# Editing a nanobody against type-5 uracil-DNA glycosylase

The target was type-5 uracil-DNA glycosylase from Chloroflexota.

Target sequence: MEDLSTMNINTLNETIISCRKCERLVAWREAIAVRKTRAYRTWEYWGKPVPGFGDINGRVLVLGLAPGAHGSNRTGRMFTGDGSGDFLFPALHRAGFANQAQSISMGDGLQVSDMFITAVCRCAPPDNKPTKTEIENCMPYAMREIELMKNLQIVVTLGSIAHSEAIRYFGRIYAGQSIAKFKHNGLTQLADPPLTILSSYHPSRQNTQTGRLTVSMFDEIWQTVNLYLKK

Starting nanobody (numbered sequentially, not by an antibody scheme): EVQLVESGGGLVQPGGSLRLSCAASGRTSSMTVAGWFRQAPGQEREFVALITSDGTTTDYSDSAKGRFTISRDNAKNTVYLQMNSLKPEDTGVYFCAAPPEDDVDETYWGQGTQVTVSS

All structures and binding outcomes described here were computed, not measured.

## 1. L50A

Once L50A was introduced, the predicted interaction with the target weakened sharply. In the parent (the best design so far), CDR2 residue Leu50 rested against Leu227 and Tyr228 of a target helix. The variant could not be placed reliably on the target, perhaps because alanine was too short to cover this hydrophobic patch.

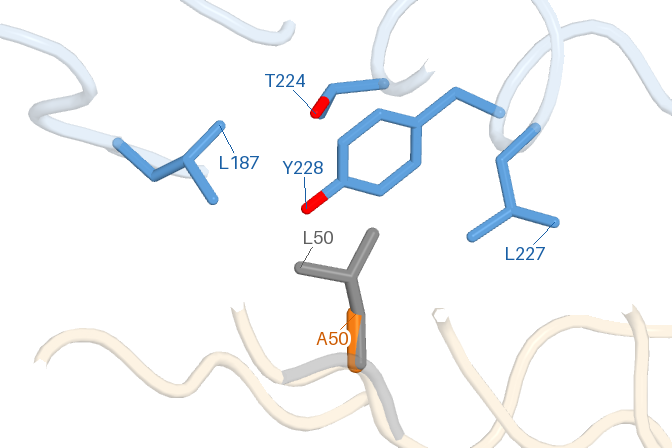
L50A is overlaid on the parent's pose near target Leu227 and Tyr228, with the old side chain gray, the new one orange and target residues blue. Each close-up shows one of several predicted models, with close polar atoms joined by dashes; a bond that most other predictions lack is treated as absent in the text.

## 2. V33N/A98M

Given V33N/A98M, the variant was expected to fall far short of the parent in binding. Val33 in CDR1 had lain against target Glu220, Gln223 and Leu227, while Ala98 in CDR3 only grazed Leu227. No dependable complex emerged. Burying a polar asparagine or crowding in a methionine could each have been responsible.

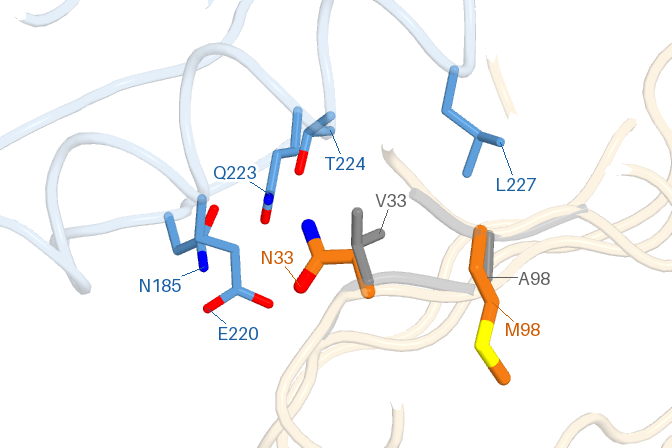
V33N/A98M is overlaid on the parent's pose near target Glu220, Gln223 and Leu227.

## 3. T107Q

In the presence of T107Q, modelled binding appeared greatly diminished. Thr107 in CDR3 had hydrogen-bonded to the backbone of target Lys231 through both its main chain and its side chain. The longer glutamine may not have fitted there, though the variant's placement was too uncertain to tell.

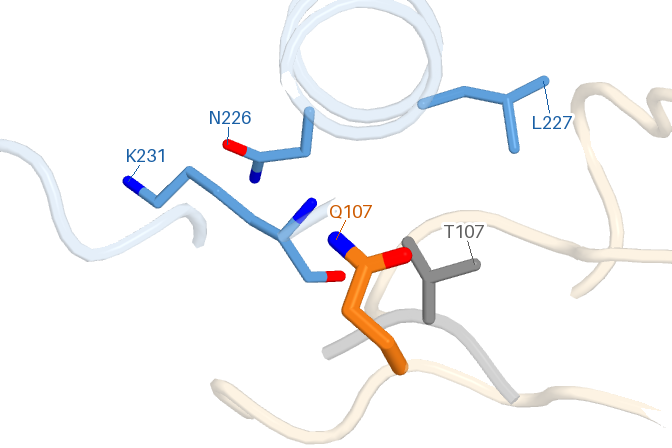
T107Q is overlaid on the parent's pose near target Asn226, Leu227 and Lys231.

## 4. V104N

With V104N, the complex was predicted to form much less readily. Val104 in CDR3 had nestled among target Arg94, Ala95, Asp219, Trp222 and Gln223, its backbone hydrogen-bonded to Asn226. The variant had no convincing binding mode, suggesting that this niche suited a hydrocarbon side chain better than an amide.

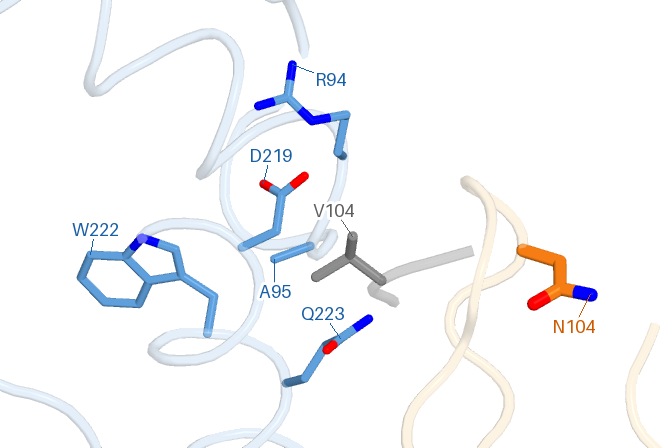
V104N is overlaid on the parent's pose among target Arg94, Ala95, Trp222 and Gln223.

## 5. A97V

Once A97V was made, the computed interaction weakened greatly. Ala97, at the base of CDR3, had only brushed target Leu227, so its contacts did not explain the loss. No reliable complex was obtained, and one possibility was that the branched valine disturbed the loop's footing.

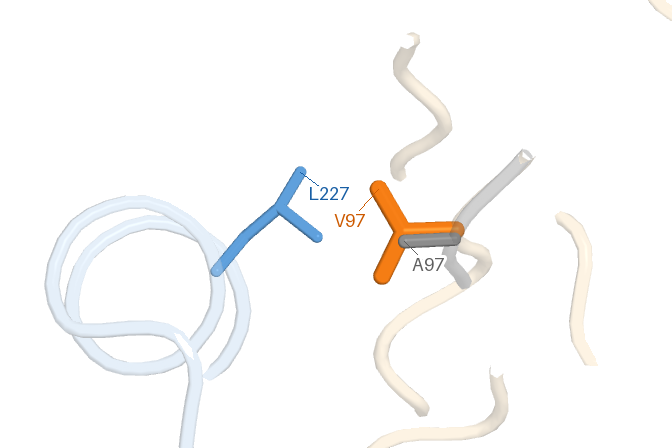
A97V is overlaid on the parent's pose beside target Leu227.

## 6. V104L

Given V104L, the variant was expected to roughly equal the parent in binding. Leu104 kept valine's contacts with target Arg94, Asp219, Gln223 and Asn226 but lost Ala95 and Trp222, while binder Asp105 reached target Gly96. Set beside V104N, this suggested that nonpolar character mattered more than exact shape. Valine was retained.

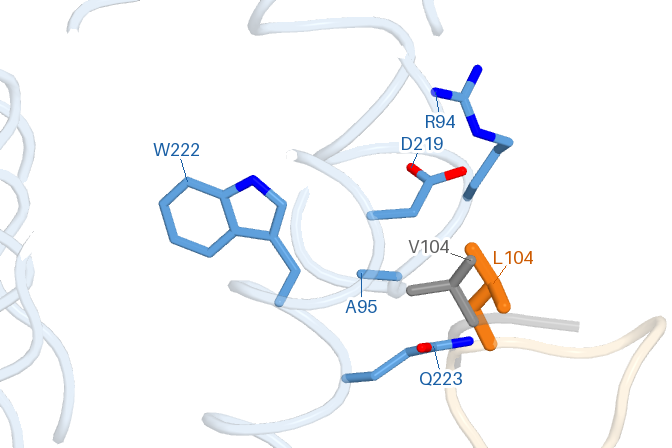
V104L is shown among target Arg94, Ala95, Asp219, Trp222 and Gln223.

## 7. D105N

In the presence of D105N, predicted binding appeared enhanced, and the variant became the parent. Like aspartate, Asn105 in CDR3 made a main-chain hydrogen bond with target Arg94 and leaned on Ala95. Elsewhere, the backbone of binder Pro100 gained a hydrogen bond to target Gln223. Removing a charge may have helped the loop settle, but the contacts at 105 did not themselves explain the gain.

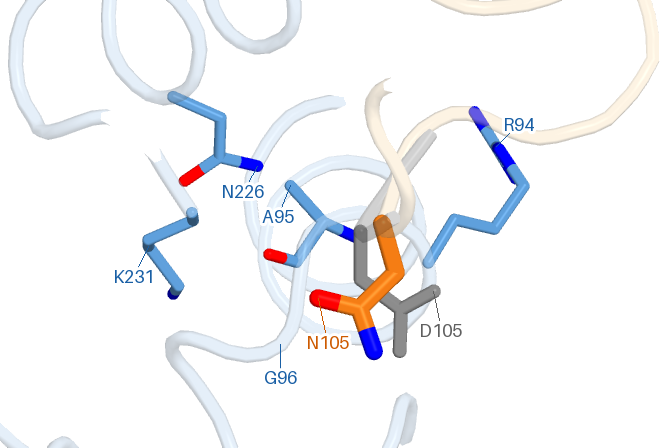
D105N is shown near target Arg94, Ala95 and Gly96.

## 8. P100G

After P100G, the complex was predicted to form about as readily, and the edit was not kept. Gly100 in CDR3 lost proline's backbone hydrogen bond to target Gln223 and made no lasting contact, while binder Val104 lost touch with target Asp219. Neither contact therefore seemed essential.

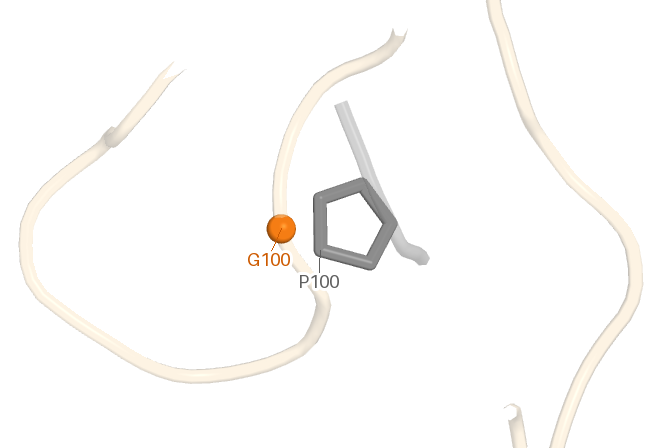
P100G is shown with no target residue near enough to draw.

## 9. P99L/P100W

Once P99L/P100W was introduced, the modelled interaction weakened severely. Both CDR3 prolines had engaged target Gln223, Pro99 by packing and Pro100 through its backbone. The variant could not be positioned with confidence. Since glycine had been tolerated at 100, the likelier causes were the added bulk or the loss of Pro99.

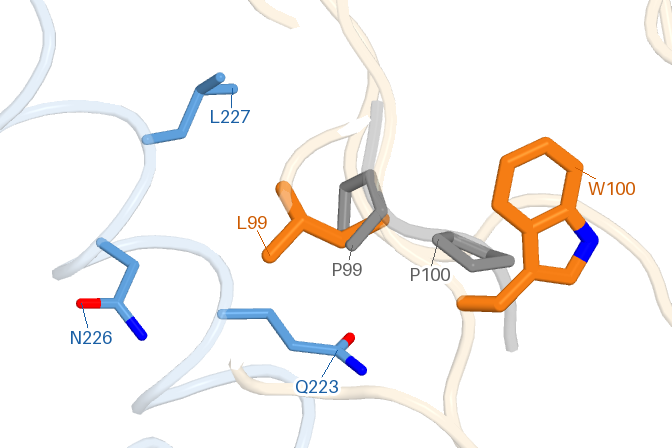
P99L/P100W is shown near target Gln223, Asn226 and Leu227.

## 10. T52H

Given T52H, the variant was expected to fall short of the parent in binding. Thr52 in CDR2 had touched only target Asn185. His52 hydrogen-bonded to Asn185 and Thr224 and pressed against Asn185, Leu187 and Glu220. However, binder Thr57 lost its hydrogen bonds to target Lys183 and Asn185 and its contact with Leu187. The larger ring apparently cost its neighbour more than it added.

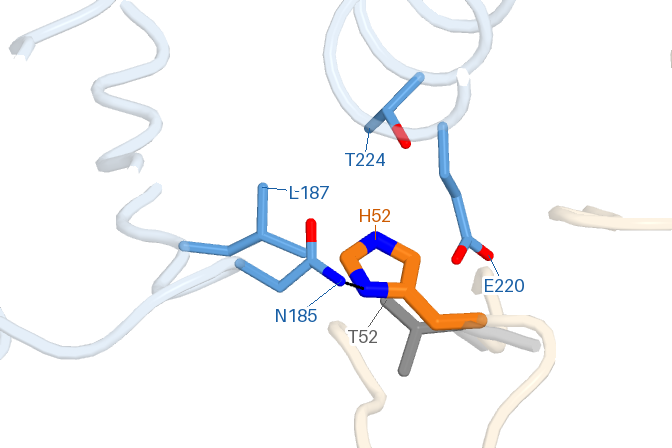
T52H is shown among target Asn185, Leu187, Glu220 and Thr224.

## 11. T32I/T52S

In the presence of T32I/T52S, computed binding appeared essentially unaffected, and neither edit was carried forward. Ile32 in CDR1 lost threonine's hydrogen bond to target Gln223 but stayed against that residue and reached Glu220. Ser52 only skimmed Asn185 and Glu220. The hydrogen bonds from binder Thr57 to target Lys183 and from binder Pro100 to Gln223 also disappeared. The new packing may have offset these losses.

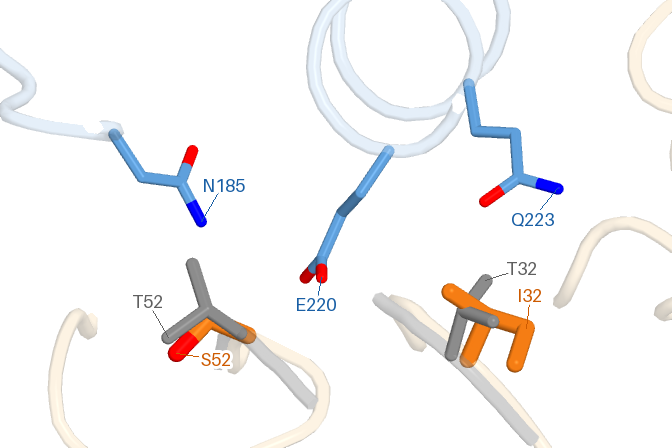
T32I/T52S is shown near target Asn185, Glu220 and Gln223.

## 12. T107V

With T107V, the complex was predicted to form more readily, and the edit joined D105N in the parent. Thr107 had hydrogen-bonded to the backbone of target Lys231, whereas Val107 fitted against Asn226, Leu227 and Lys231. Valine preserved the branched shape while swapping a hydroxyl for a methyl. Together with T107Q, this pointed to a site preferring a compact, nonpolar residue.

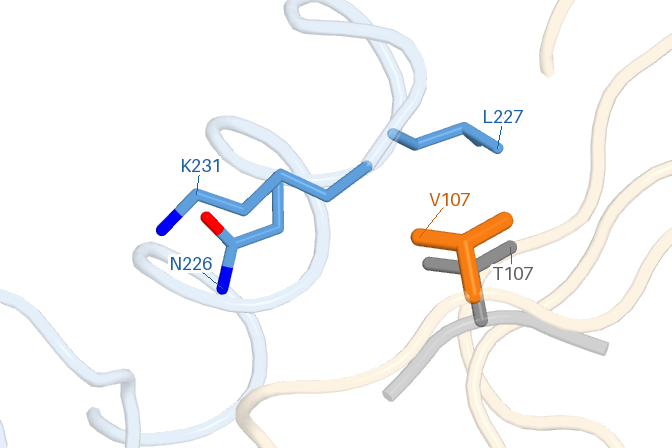
T107V is shown beside target Asn226, Leu227 and Lys231.

## 13. L50F

Once L50F was introduced, the predicted interaction persisted largely unaltered, so leucine stayed. Phe50 kept the contacts with target Leu227 and Tyr228 and added Leu187 and Thr224, but binder Val33 lost contact with Leu227. In light of L50A, the position seemed to need hydrophobic bulk, with no net benefit beyond leucine's size.

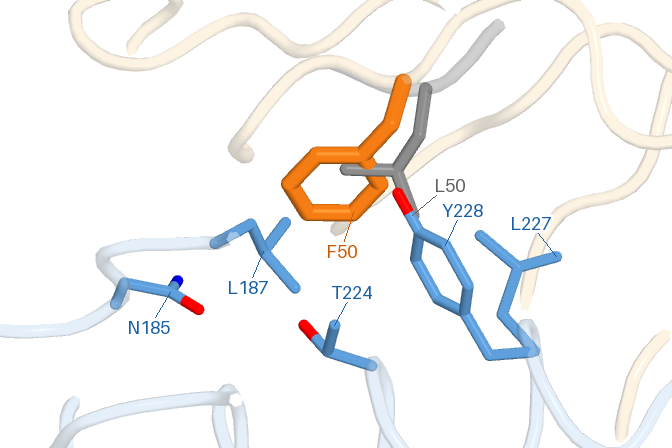
L50F is shown among target Leu187, Thr224, Leu227 and Tyr228.

## 14. V33A

Given V33A, the variant was expected to bind far less well than the parent. Val33 had sat against target Glu220, Gln223 and Leu227, while Ala33 scarcely reached Glu220, Thr224 and Leu227. Binder Leu50 picked up target Thr224, and binder Asp59 lost its hydrogen bond to target Gln189. A lone methyl probably left this face of the helix poorly covered.

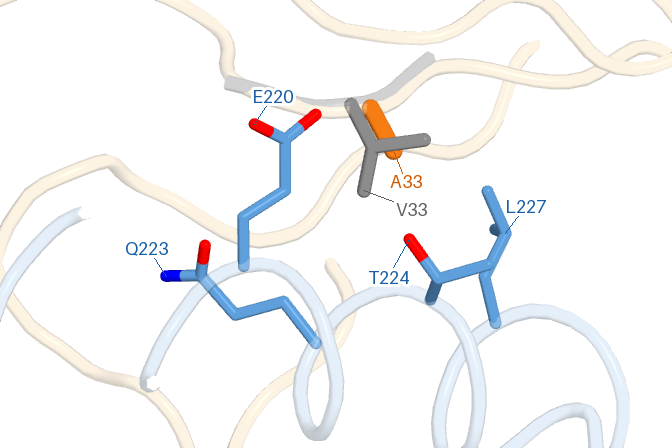
V33A is shown near target Glu220, Gln223, Thr224 and Leu227.

## 15. V33N/N105T

In the presence of V33N/N105T, modelled binding appeared much diminished. Binder Val33 had covered target Glu220, Gln223 and Leu227, and binder Asn105 had engaged Arg94 and Ala95. The variant gave no trustworthy arrangement. Sharing V33N with variant 2 made a polar residue at 33 the natural suspect, but that edit was never tested alone.

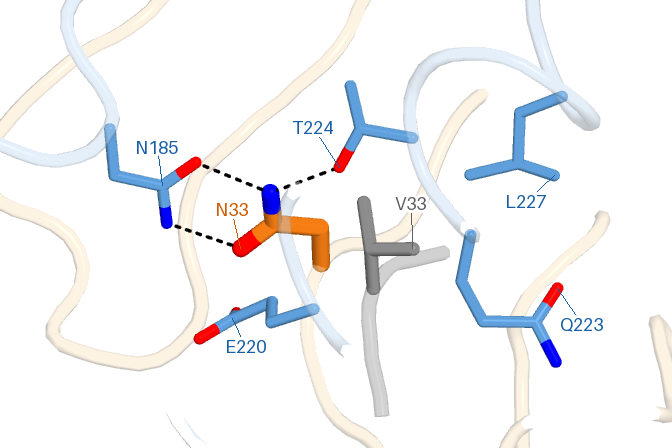
The V33N edit is shown near target Glu220, Gln223, Thr224 and Leu227.

## 16. T56L

After T56L, the complex was expected to form about as readily, and the parent was retained. Thr56 in CDR2 had made only glancing contact with target Lys183, and Leu56 had no consistent partner. Binder Thr57 lost its hydrogen bond to Lys183, which suggested that this bond contributed little by itself.

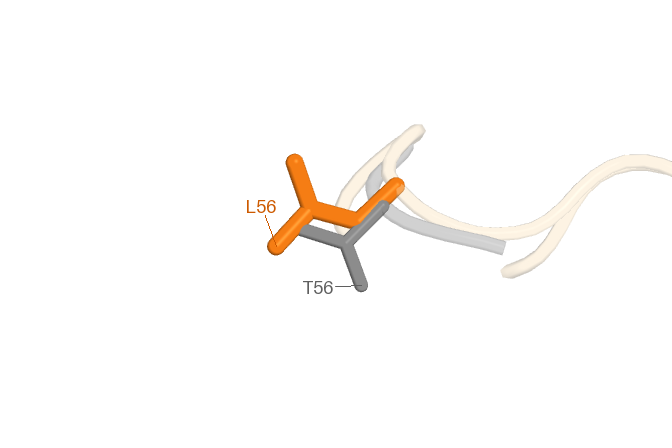
T56L is shown with no target residue within drawing distance.

## 17. V33P/D59I

Once V33P/D59I was introduced, the predicted interaction strengthened, and both edits were kept. Pro33 held valine's contacts with target Glu220 and Gln223 and exchanged Leu227 for Thr224. In CDR2, Asp59 had touched target Leu187 and hydrogen-bonded to Gln189 and Tyr228. Ile59 instead lay along the strand formed by Leu187, Thr188 and Gln189.

Binder Leu50 traded target Tyr228 for Thr224, and binder Thr32 lost its hydrogen bond to Gln223. Framework Asp62 reached target Ala191 but also approached the like-charged Asp192. Nonpolar packing plausibly outweighed the lost hydrogen bonds, although neither edit could be credited alone.

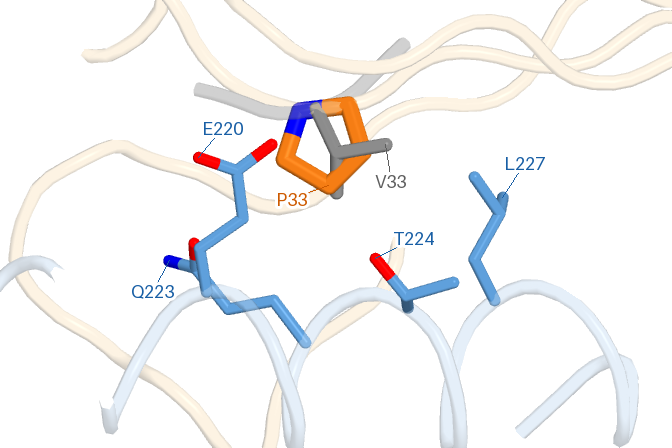
The V33P edit is shown near target Glu220, Gln223, Thr224 and Leu227.

## The resulting design

The best design overall was variant 17, carrying V33P/D59I/D105N/T107V. It had a confidently modelled interface and was predicted to bind far better than the starting nanobody.

Final sequence: EVQLVESGGGLVQPGGSLRLSCAASGRTSSMTPAGWFRQAPGQEREFVALITSDGTTTIYSDSAKGRFTISRDNAKNTVYLQMNSLKPEDTGVYFCAAPPEDDVNEVYWGQGTQVTVSS

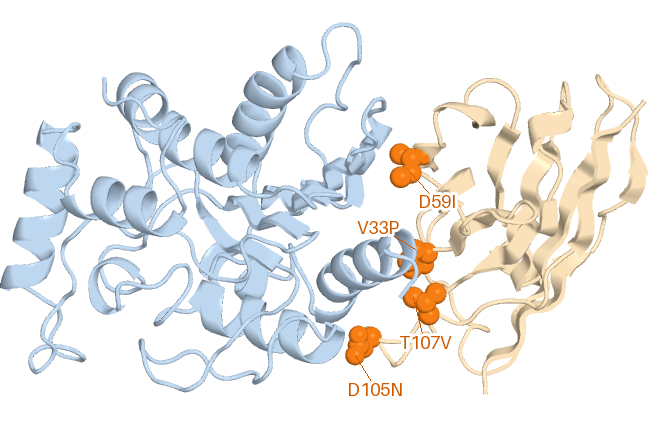
The final complex is shown with the target pale blue, the binder pale orange and the side chains of V33P/D59I/D105N/T107V as orange spheres.

## What this target wanted from a binder

The predictions favored well-fitted nonpolar side chains along the target helix from Asp219 to Tyr228. On the binder, that meant valine or proline at 33, leucine or phenylalanine at 50, valine or leucine at 104, and valine at 107. They also favored neutral asparagine over aspartate at 105 and, in combination with Pro33, isoleucine at 59 against the neighbouring target strand. Binder Ser53 supplied hydrogen bonds to target Glu220, and framework Phe37, Arg45, Phe47 and Trp109 met the end of the helix and the tail beyond it, though none of these was varied.

The predictions argued against alanine at 33 or 50, an amide at 104 or 107, and enlargement to histidine at 52 or valine at 97. Both pairs containing Asn33 also fared badly, as did bulky replacement of Pro99 and Pro100 together. Additional contacts brought no expected gain in binding at 50 or 52, where another binder residue lost its own contacts in exchange.